# Antibody Fv mutants against a DUF7660 protein

The target was a DUF7660 domain-containing protein from Bacillota.

Target sequence: MDWYEIIENVSNKQQFLDFVNLLSADFKKNRDEWENKSIDEFLLGIEGWVESMEGFFENSGLETPQNIDWNFLSMMLYVGKIYE

Starting Fv, numbered sequentially along each chain: VH: QVQLVQSGAEVKKPGASVKVSCKAFGLTFTFYNIHWVRQAPGQGLEWVGWIDPKSGETNYAQKFQGRVTMTRDTSISTAYMELSRLRSDDTAVYYCARDLPYLHILDIWGQGTMVTVSS VL: DIQMTQSPSSVSASVGDRVTIACRASESIDDDLNWYQQRPGKAPQLLIYAADLLQSGVPSRFSGSGSGTDFTLTINSLQPEDFATYYCQQGYDTPWTFGGGTKLEIK

This is the structural model for those sequences.
Amino acid sequence: MDWYEIIENVSNKQQFLDFVNLLSADFKKNRDEWENKSIDEFLLGIEGWVESMEGFFENSGLETPQNIDWNFLSMMLYVGKIYE
Amino acid sequence: QVQLVQSGAEVKKPGASVKVSCKAFGLTFTFYNIHWVRQAPGQGLEWVGWIDPKSGETNYAQKFQGRVTMTRDTSISTAYMELSRLRSDDTAVYYCARDLPYLHILDIWGQGTMVTVSS
Amino acid sequence: DIQMTQSPSSVSASVGDRVTIACRASESIDDDLNWYQQRPGKAPQLLIYAADLLQSGVPSRFSGSGSGTDFTLTINSLQPEDFATYYCQQGYDTPWTFGGGTKLEIK
């Protein structure tokens, strides 16, 4: 599954709800592929990514978002899966 | 609420074609594959194929290859299944169902469309 | 094509009984096995996916088990609304295939 492509297409409430539905199902079926498998690890992953996210955007040639939108919320939840 | 709503019943003669529609509500149409499954009267379930609404890519059961065409219109969140050169043994209820990609789950089903093929 | 063999084809049981339905795949499908309930005149509804995971809103009296080729659906303490036809389905490889169904009838 190309998560970055899916996230790129999240720009409204309904798309965000569908994204969360996909991510929830992914945890149930593909748990072994998650870096962060507990609520604590998930939250710490989000904290760590947000703390240093300027580097992520700079490396992608993008400006760090000044306002939180549905796209950013989806990225934040996804990094909870993968960011250690 | 999430639902798939299908077009109404069809009566066709052998050799004709039928096109069944499946409109999605309460979901982002391009996030999910749409499958078609049929059920002849008193019989079990038979998979026809799927379409990826984002790309338009399709996969058909070999039995239907050359007679079935699955399409979609993303602007109205609607998938279509067209079956040509109808035979009496194509008489069935045709269902559309939502699949979460890579998870292989048909979690939401349309109400079904009865297609009757009789001479 | 992966063939799914379901047994029994029908079972007669009473409210409160425990029922087990078997499903066998012609080759290994790992845990890509789903169970559906179909009431007369209605579309199928997902009960269990990935062999043993309950779909949201499905009562806990339903359970699934198995991996590889042999799978079971168990219904503990049957309720009146459980009298329906049950189908297993493999999602491992195309074409997706279903078991022949098990009709659960009131005794």

All structures and binding effects described here were predicted by computation, and none was measured.

## Heavy T28Y

Heavy T28Y, in CDR-H1, weakened predicted binding. The threonine had packed against target Q15 and D18 and hydrogen-bonded to D18 through both backbone and side chain. The mutant could not be placed reliably, perhaps because tyrosine holds its hydroxyl too far out. The starting Fv remained the parent.

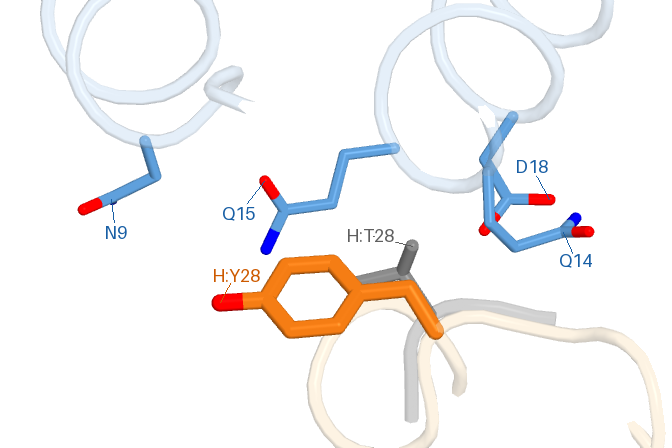
Heavy T28Y near target Q15 and D18, with the old side chain gray, the new one orange and target residues blue. Throughout, dashed lines are the polar contacts of just the one model drawn; the description keeps to bonds found in a majority of the models.

## Heavy L27N and Y32L

Replacing two CDR-H1 residues, heavy L27N and Y32L, gave a mutant inferior by the score. Heavy L27 had only grazed target Q14 and D18, whereas heavy Y32 had hydrogen-bonded to target D18 and N21. A leucine side chain cannot make those bonds, but the pose was uncertain and neither replacement was tested alone.

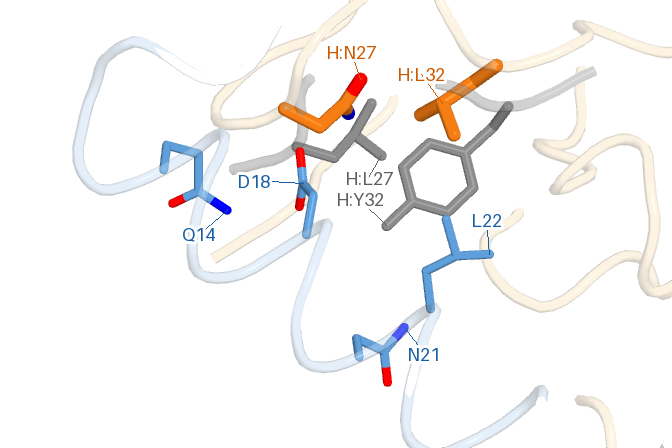
Heavy L27N and Y32L with target Q14, D18, N21 and L22.

## Heavy G26H

With heavy G26H in CDR-H1, predicted binding was essentially unchanged. Histidine kept glycine's backbone hydrogen bond to target Q14, a contact that needs no side chain. The parent was retained.

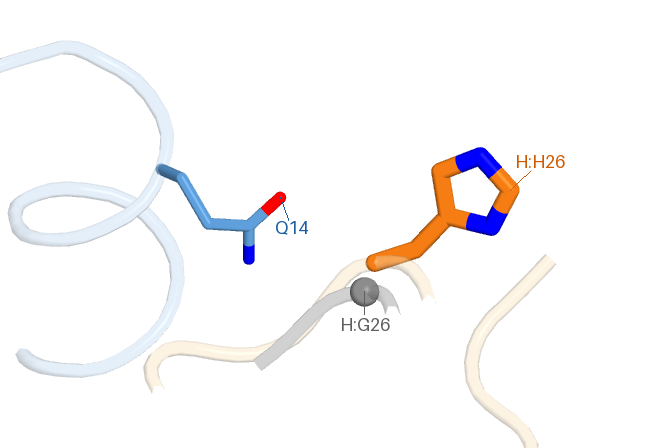
Heavy G26H beside target Q14.

## Heavy T28K and Y102W

The model rated heavy T28K with Y102W less likely to bind. In the parent, heavy T28 had bonded to target D18, and heavy Y102 in CDR-H3 had rested on target M1. Although lysine could in principle pair with the aspartate, no dependable pose emerged, and the two effects could not be separated.

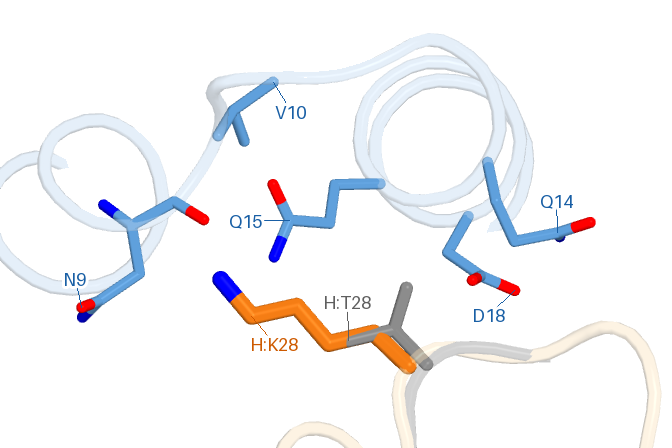
Heavy T28K laid onto the parent's pose, near target Q15 and D18.

## Heavy G26D

Heavy G26D scored about level with the parent and was not kept. The backbone bond to target Q14 again survived. Light A50 gained packing against target K29, without evident benefit.

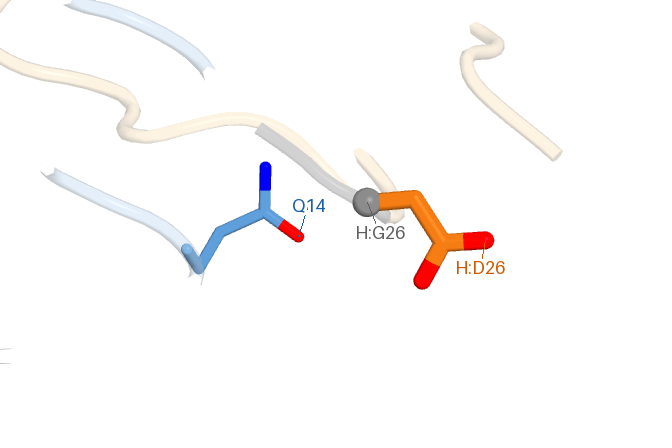
Heavy G26D beside target Q14.

## Heavy F31I

The modelled interface deteriorated with heavy F31I. This CDR-H1 phenylalanine had lain against target I6, N9, V10, Q15 and D18. The mutant's placement was uncertain, but a smaller, branched side chain probably could not cover that patch as the flat ring had.

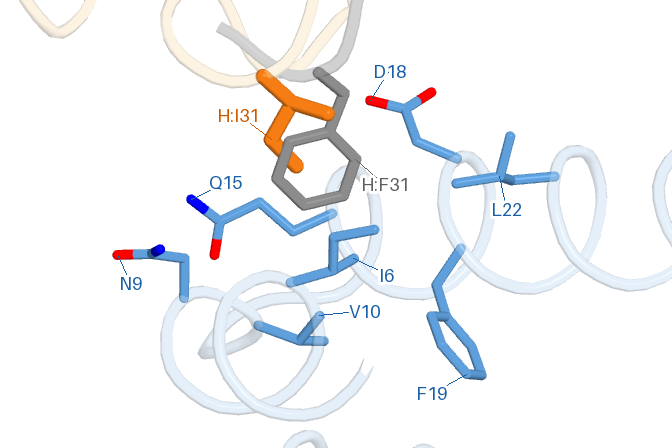
Heavy F31I among target I6, N9, V10, Q15 and D18.

## Heavy T28R and light L53Y

Predicted binding was weaker when heavy T28R was combined with light L53Y. Arginine removed the hydroxyl that had bonded to target D18, while tyrosine enlarged a CDR-L2 residue that had leaned on target K28. The model found no convincing arrangement, and either replacement could have contributed.

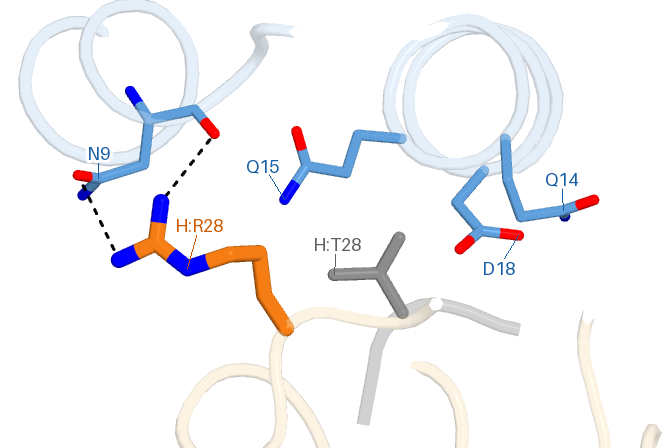
Heavy T28R near target N9, Q14, Q15 and D18.

## Heavy F31Y and Y32R

The heavy F31Y and Y32R mutant was inferior to the parent by the score. One replacement added a hydroxyl to the ring touching nonpolar target I6 and V10; the other removed the phenol bonded to target D18 and N21. Both were plausible costs, though no trustworthy pose was available to distinguish them.

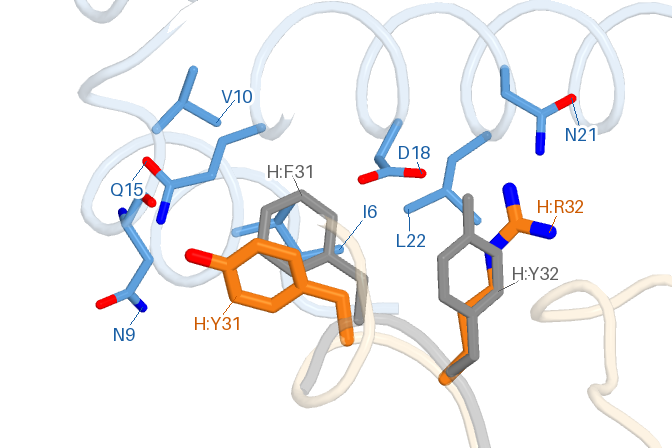
Heavy F31Y and Y32R overlaid on the parent's pose, with target I6, V10, D18 and N21.

## Heavy T28L

Heavy T28L made binding less likely, by the model. Leucine could offer packing to target Q15 and D18, but not threonine's side-chain hydrogen bond, and its position was unresolved. Together with the tyrosine result, this suggested a preference for a small polar residue.

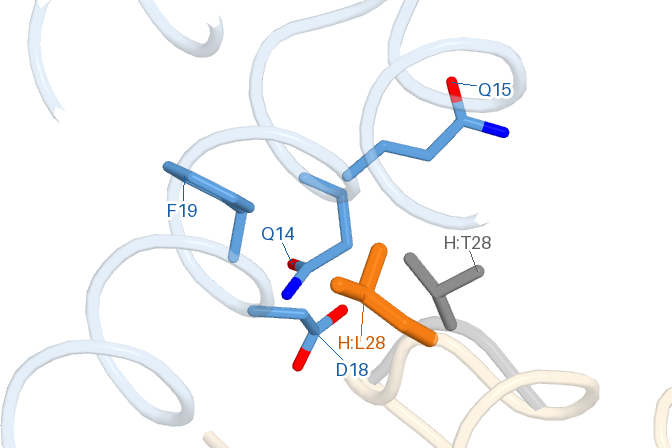
Heavy T28L laid onto the parent's pose, near target Q14, Q15, D18 and F19.

## Heavy R98N

At the base of CDR-H3, heavy R98N weakened predicted binding. The arginine had only brushed target D18 and N21, and the mutant lacked a reliable pose, so direct contacts did not explain the loss. Arginine may have supported the loop or complemented the nearby negative charge.

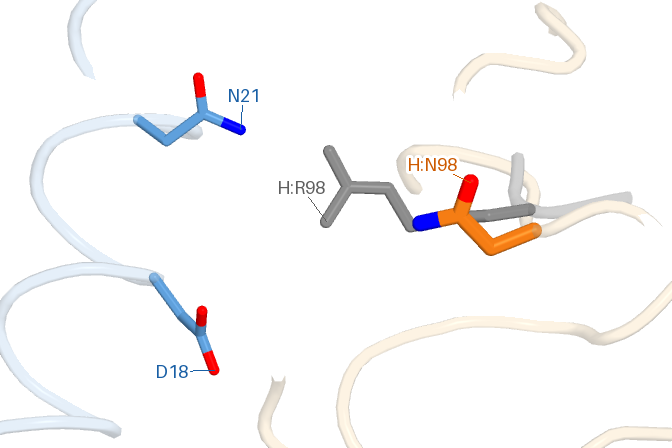
Heavy R98N with target D18 and N21.

## Heavy L27Y

The modelled interface improved with heavy L27Y, and this mutant became the parent. Like leucine, tyrosine made only marginal contact with target Q14 and D18. Elsewhere, heavy L100 gained packing on target A25, and heavy Y102 on target W3 and D26. The backbone bond from heavy L103 to target K29 was lost, as was light L53's contact with target K28. The benefit was probably indirect, perhaps through the seating of the loops.

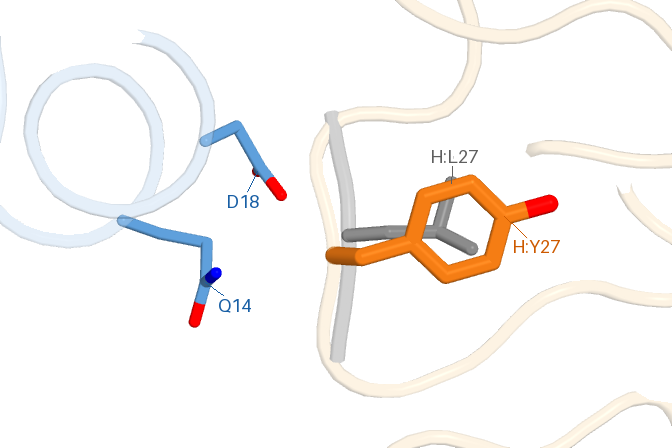
Heavy L27Y near target Q14 and D18.

## Heavy T28R

Introduced alone into the new parent, heavy T28R made predicted binding far weaker. Threonine's close fit against target Q15 and D18 gave way to a complex the model could not settle. Positive charge apparently did not substitute for a short hydrogen-bonding side chain beside this aspartate.

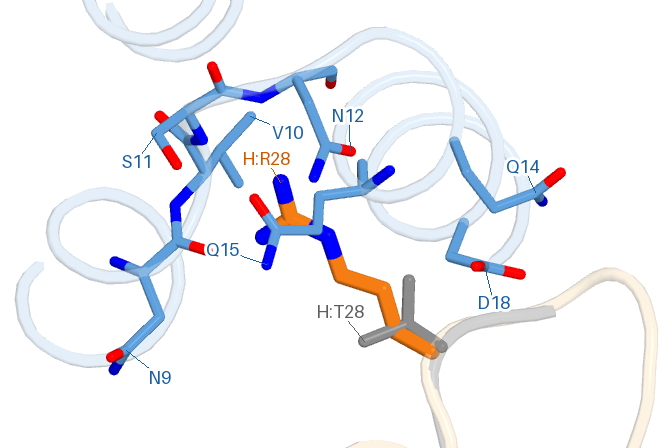
Heavy T28R overlaid on the parent's pose, with target N9, Q14, Q15 and D18.

## Heavy G26T

Heavy G26T left the modelled likelihood of binding about the same, and the parent stood. Threonine preserved the backbone bond to target Q14, as histidine and aspartate had, so side-chain identity seemed to matter little here.

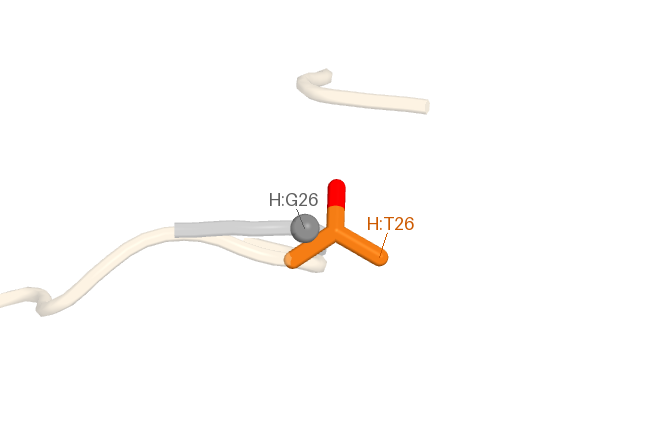
Heavy G26T, with no target residue close enough to be drawn.

## Heavy L100Y

By the score, heavy L100Y in CDR-H3 was inferior. Leucine had packed against target A25, while the tyrosine mutant could not be positioned with confidence. Alanine leaves the helix backbone close at hand, which may have left too little room for a long, rigid ring.

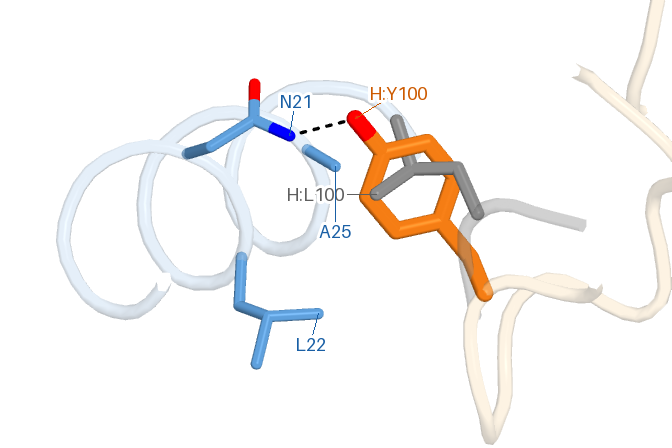
Heavy L100Y facing target N21, L22 and A25.

## Heavy L100I and Y102H

Together, heavy L100I and Y102H strengthened predicted binding, and both were carried forward. Isoleucine kept the contact with target A25. Histidine gave up tyrosine's packing on target W3 and D26, but stayed against M1 and hydrogen-bonded to its backbone.

Heavy Y32 also gained packing on target L22, while heavy L103 reached target D26 and recovered its backbone bond to K29. Lost were heavy P101's contact with target L22, a salt bridge from light D31 to target K29, and a hydrogen bond from light Y49 to target K28. The smaller ring may have let CDR-H3 settle differently, but neither replacement could be credited alone.

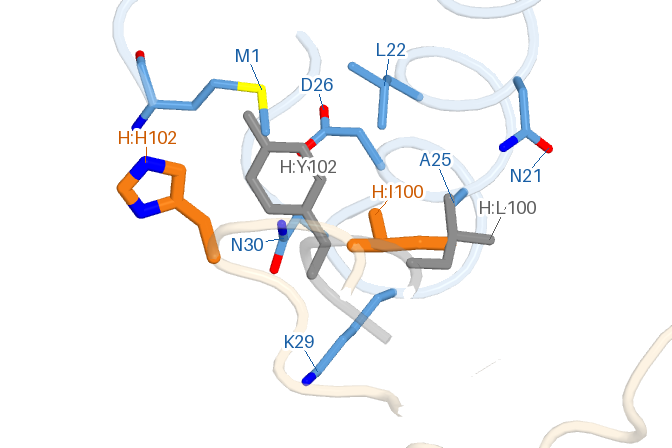
Heavy L100I and Y102H with target M1, L22, A25, D26 and K29.

## Light D32T

Light D32T, in CDR-L1, caused the modelled interface to deteriorate. Aspartate had formed a salt bridge with target K29, which the neutral threonine scarcely reached. Heavy H102 lost its bond to the target M1 backbone and took over packing on target D26 from heavy L103. The missing charge pair was the simplest explanation, and the aspartate was kept.

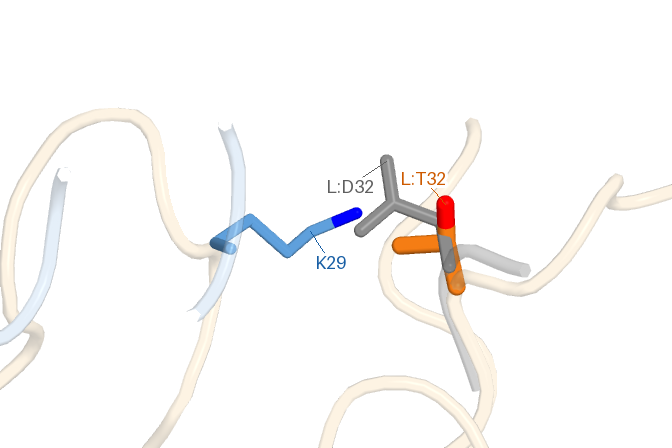
Light D32T beside target K29.

## Heavy L103V

The heavy L103V mutant was more likely to bind, by the model, and became the parent. This shorter CDR-H3 side chain no longer packed on target D26, but retained the contacts with A25 and K29, including the backbone bond to K29. New hydrogen bonds joined heavy Y32 to the backbone of target D18, and the heavy H102 backbone to target N30. Less bulk may have allowed a closer fit along the helix.

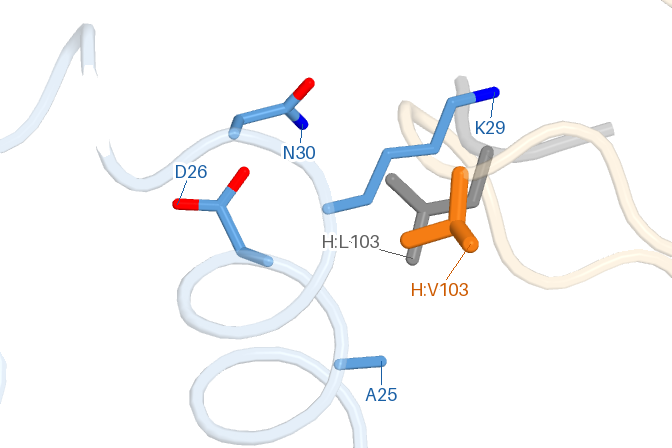
Heavy L103V with target A25, D26, K29 and N30.

## Heavy F31D

Predicted binding became much weaker with heavy F31D. The parent's ring had covered target I6, N9, V10, Q15, D18 and L22, whereas the mutant had no well-defined placement. As with isoleucine, lost aromatic packing was a likely cause, here perhaps compounded by repulsion from target D18.

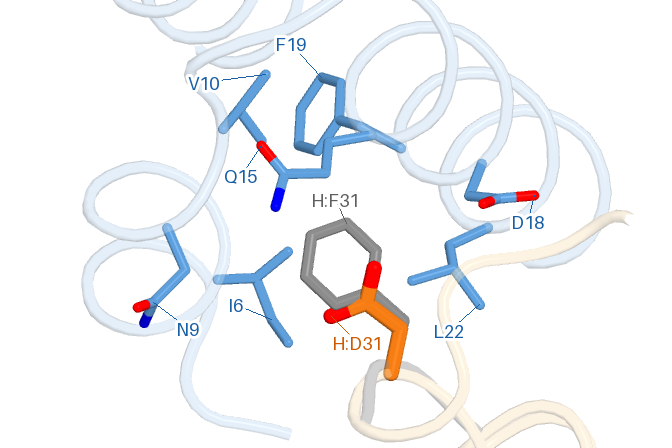
Heavy F31D laid onto the parent's pose, among target I6, V10, Q15, D18 and L22.

## The resulting Fv and the target's preferences

The best design carried heavy L27Y, L100I, Y102H and L103V. It was far superior to the starting Fv by the score, and its interface was predicted with moderate confidence.

Final sequence: VH: QVQLVQSGAEVKKPGASVKVSCKAFGYTFTFYNIHWVRQAPGQGLEWVGWIDPKSGETNYAQKFQGRVTMTRDTSISTAYMELSRLRSDDTAVYYCARDIPHVHILDIWGQGTMVTVSS VL: DIQMTQSPSSVSASVGDRVTIACRASESIDDDLNWYQQRPGKAPQLLIYAADLLQSGVPSRFSGSGSGTDFTLTINSLQPEDFATYYCQQGYDTPWTFGGGTKLEIK

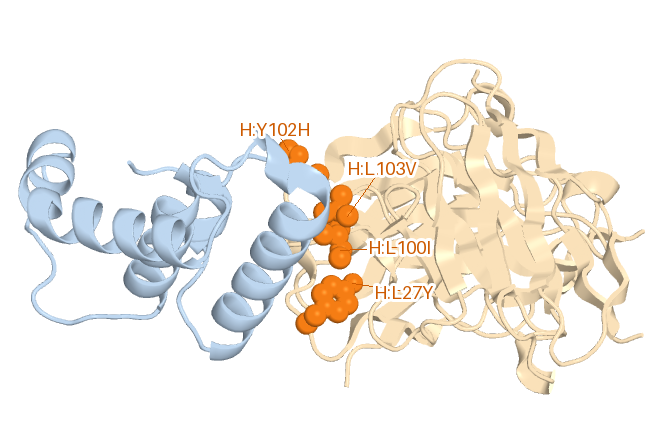
The whole final complex, with the target pale blue, the binder pale orange and side chains that differ from the start as orange spheres.

In CDR-H1, the predictions favored a small hydroxyl residue, heavy T28, against target D18; a nonpolar ring, heavy F31, over the patch around target I6 and V10; and heavy Y32 bonding to target D18 and N21, although that tyrosine was never replaced alone. Tyrosine was preferred to leucine at heavy 27 despite little direct contact, while heavy 26 tolerated every replacement tried.

In CDR-H3, they favored keeping heavy R98 and placing compact aliphatic residues, heavy I100 and V103, against target A25, with heavy H102 at target M1. The isoleucine and histidine were supported only as a pair. Light D32 supplied the preferred negative charge opposite target K29.

The changes to avoid, by the model, were larger side chains at heavy 28, even positively charged ones; loss of the ring at heavy 31, especially to an acid; tyrosine at heavy 100; and removal of the charge at light 32.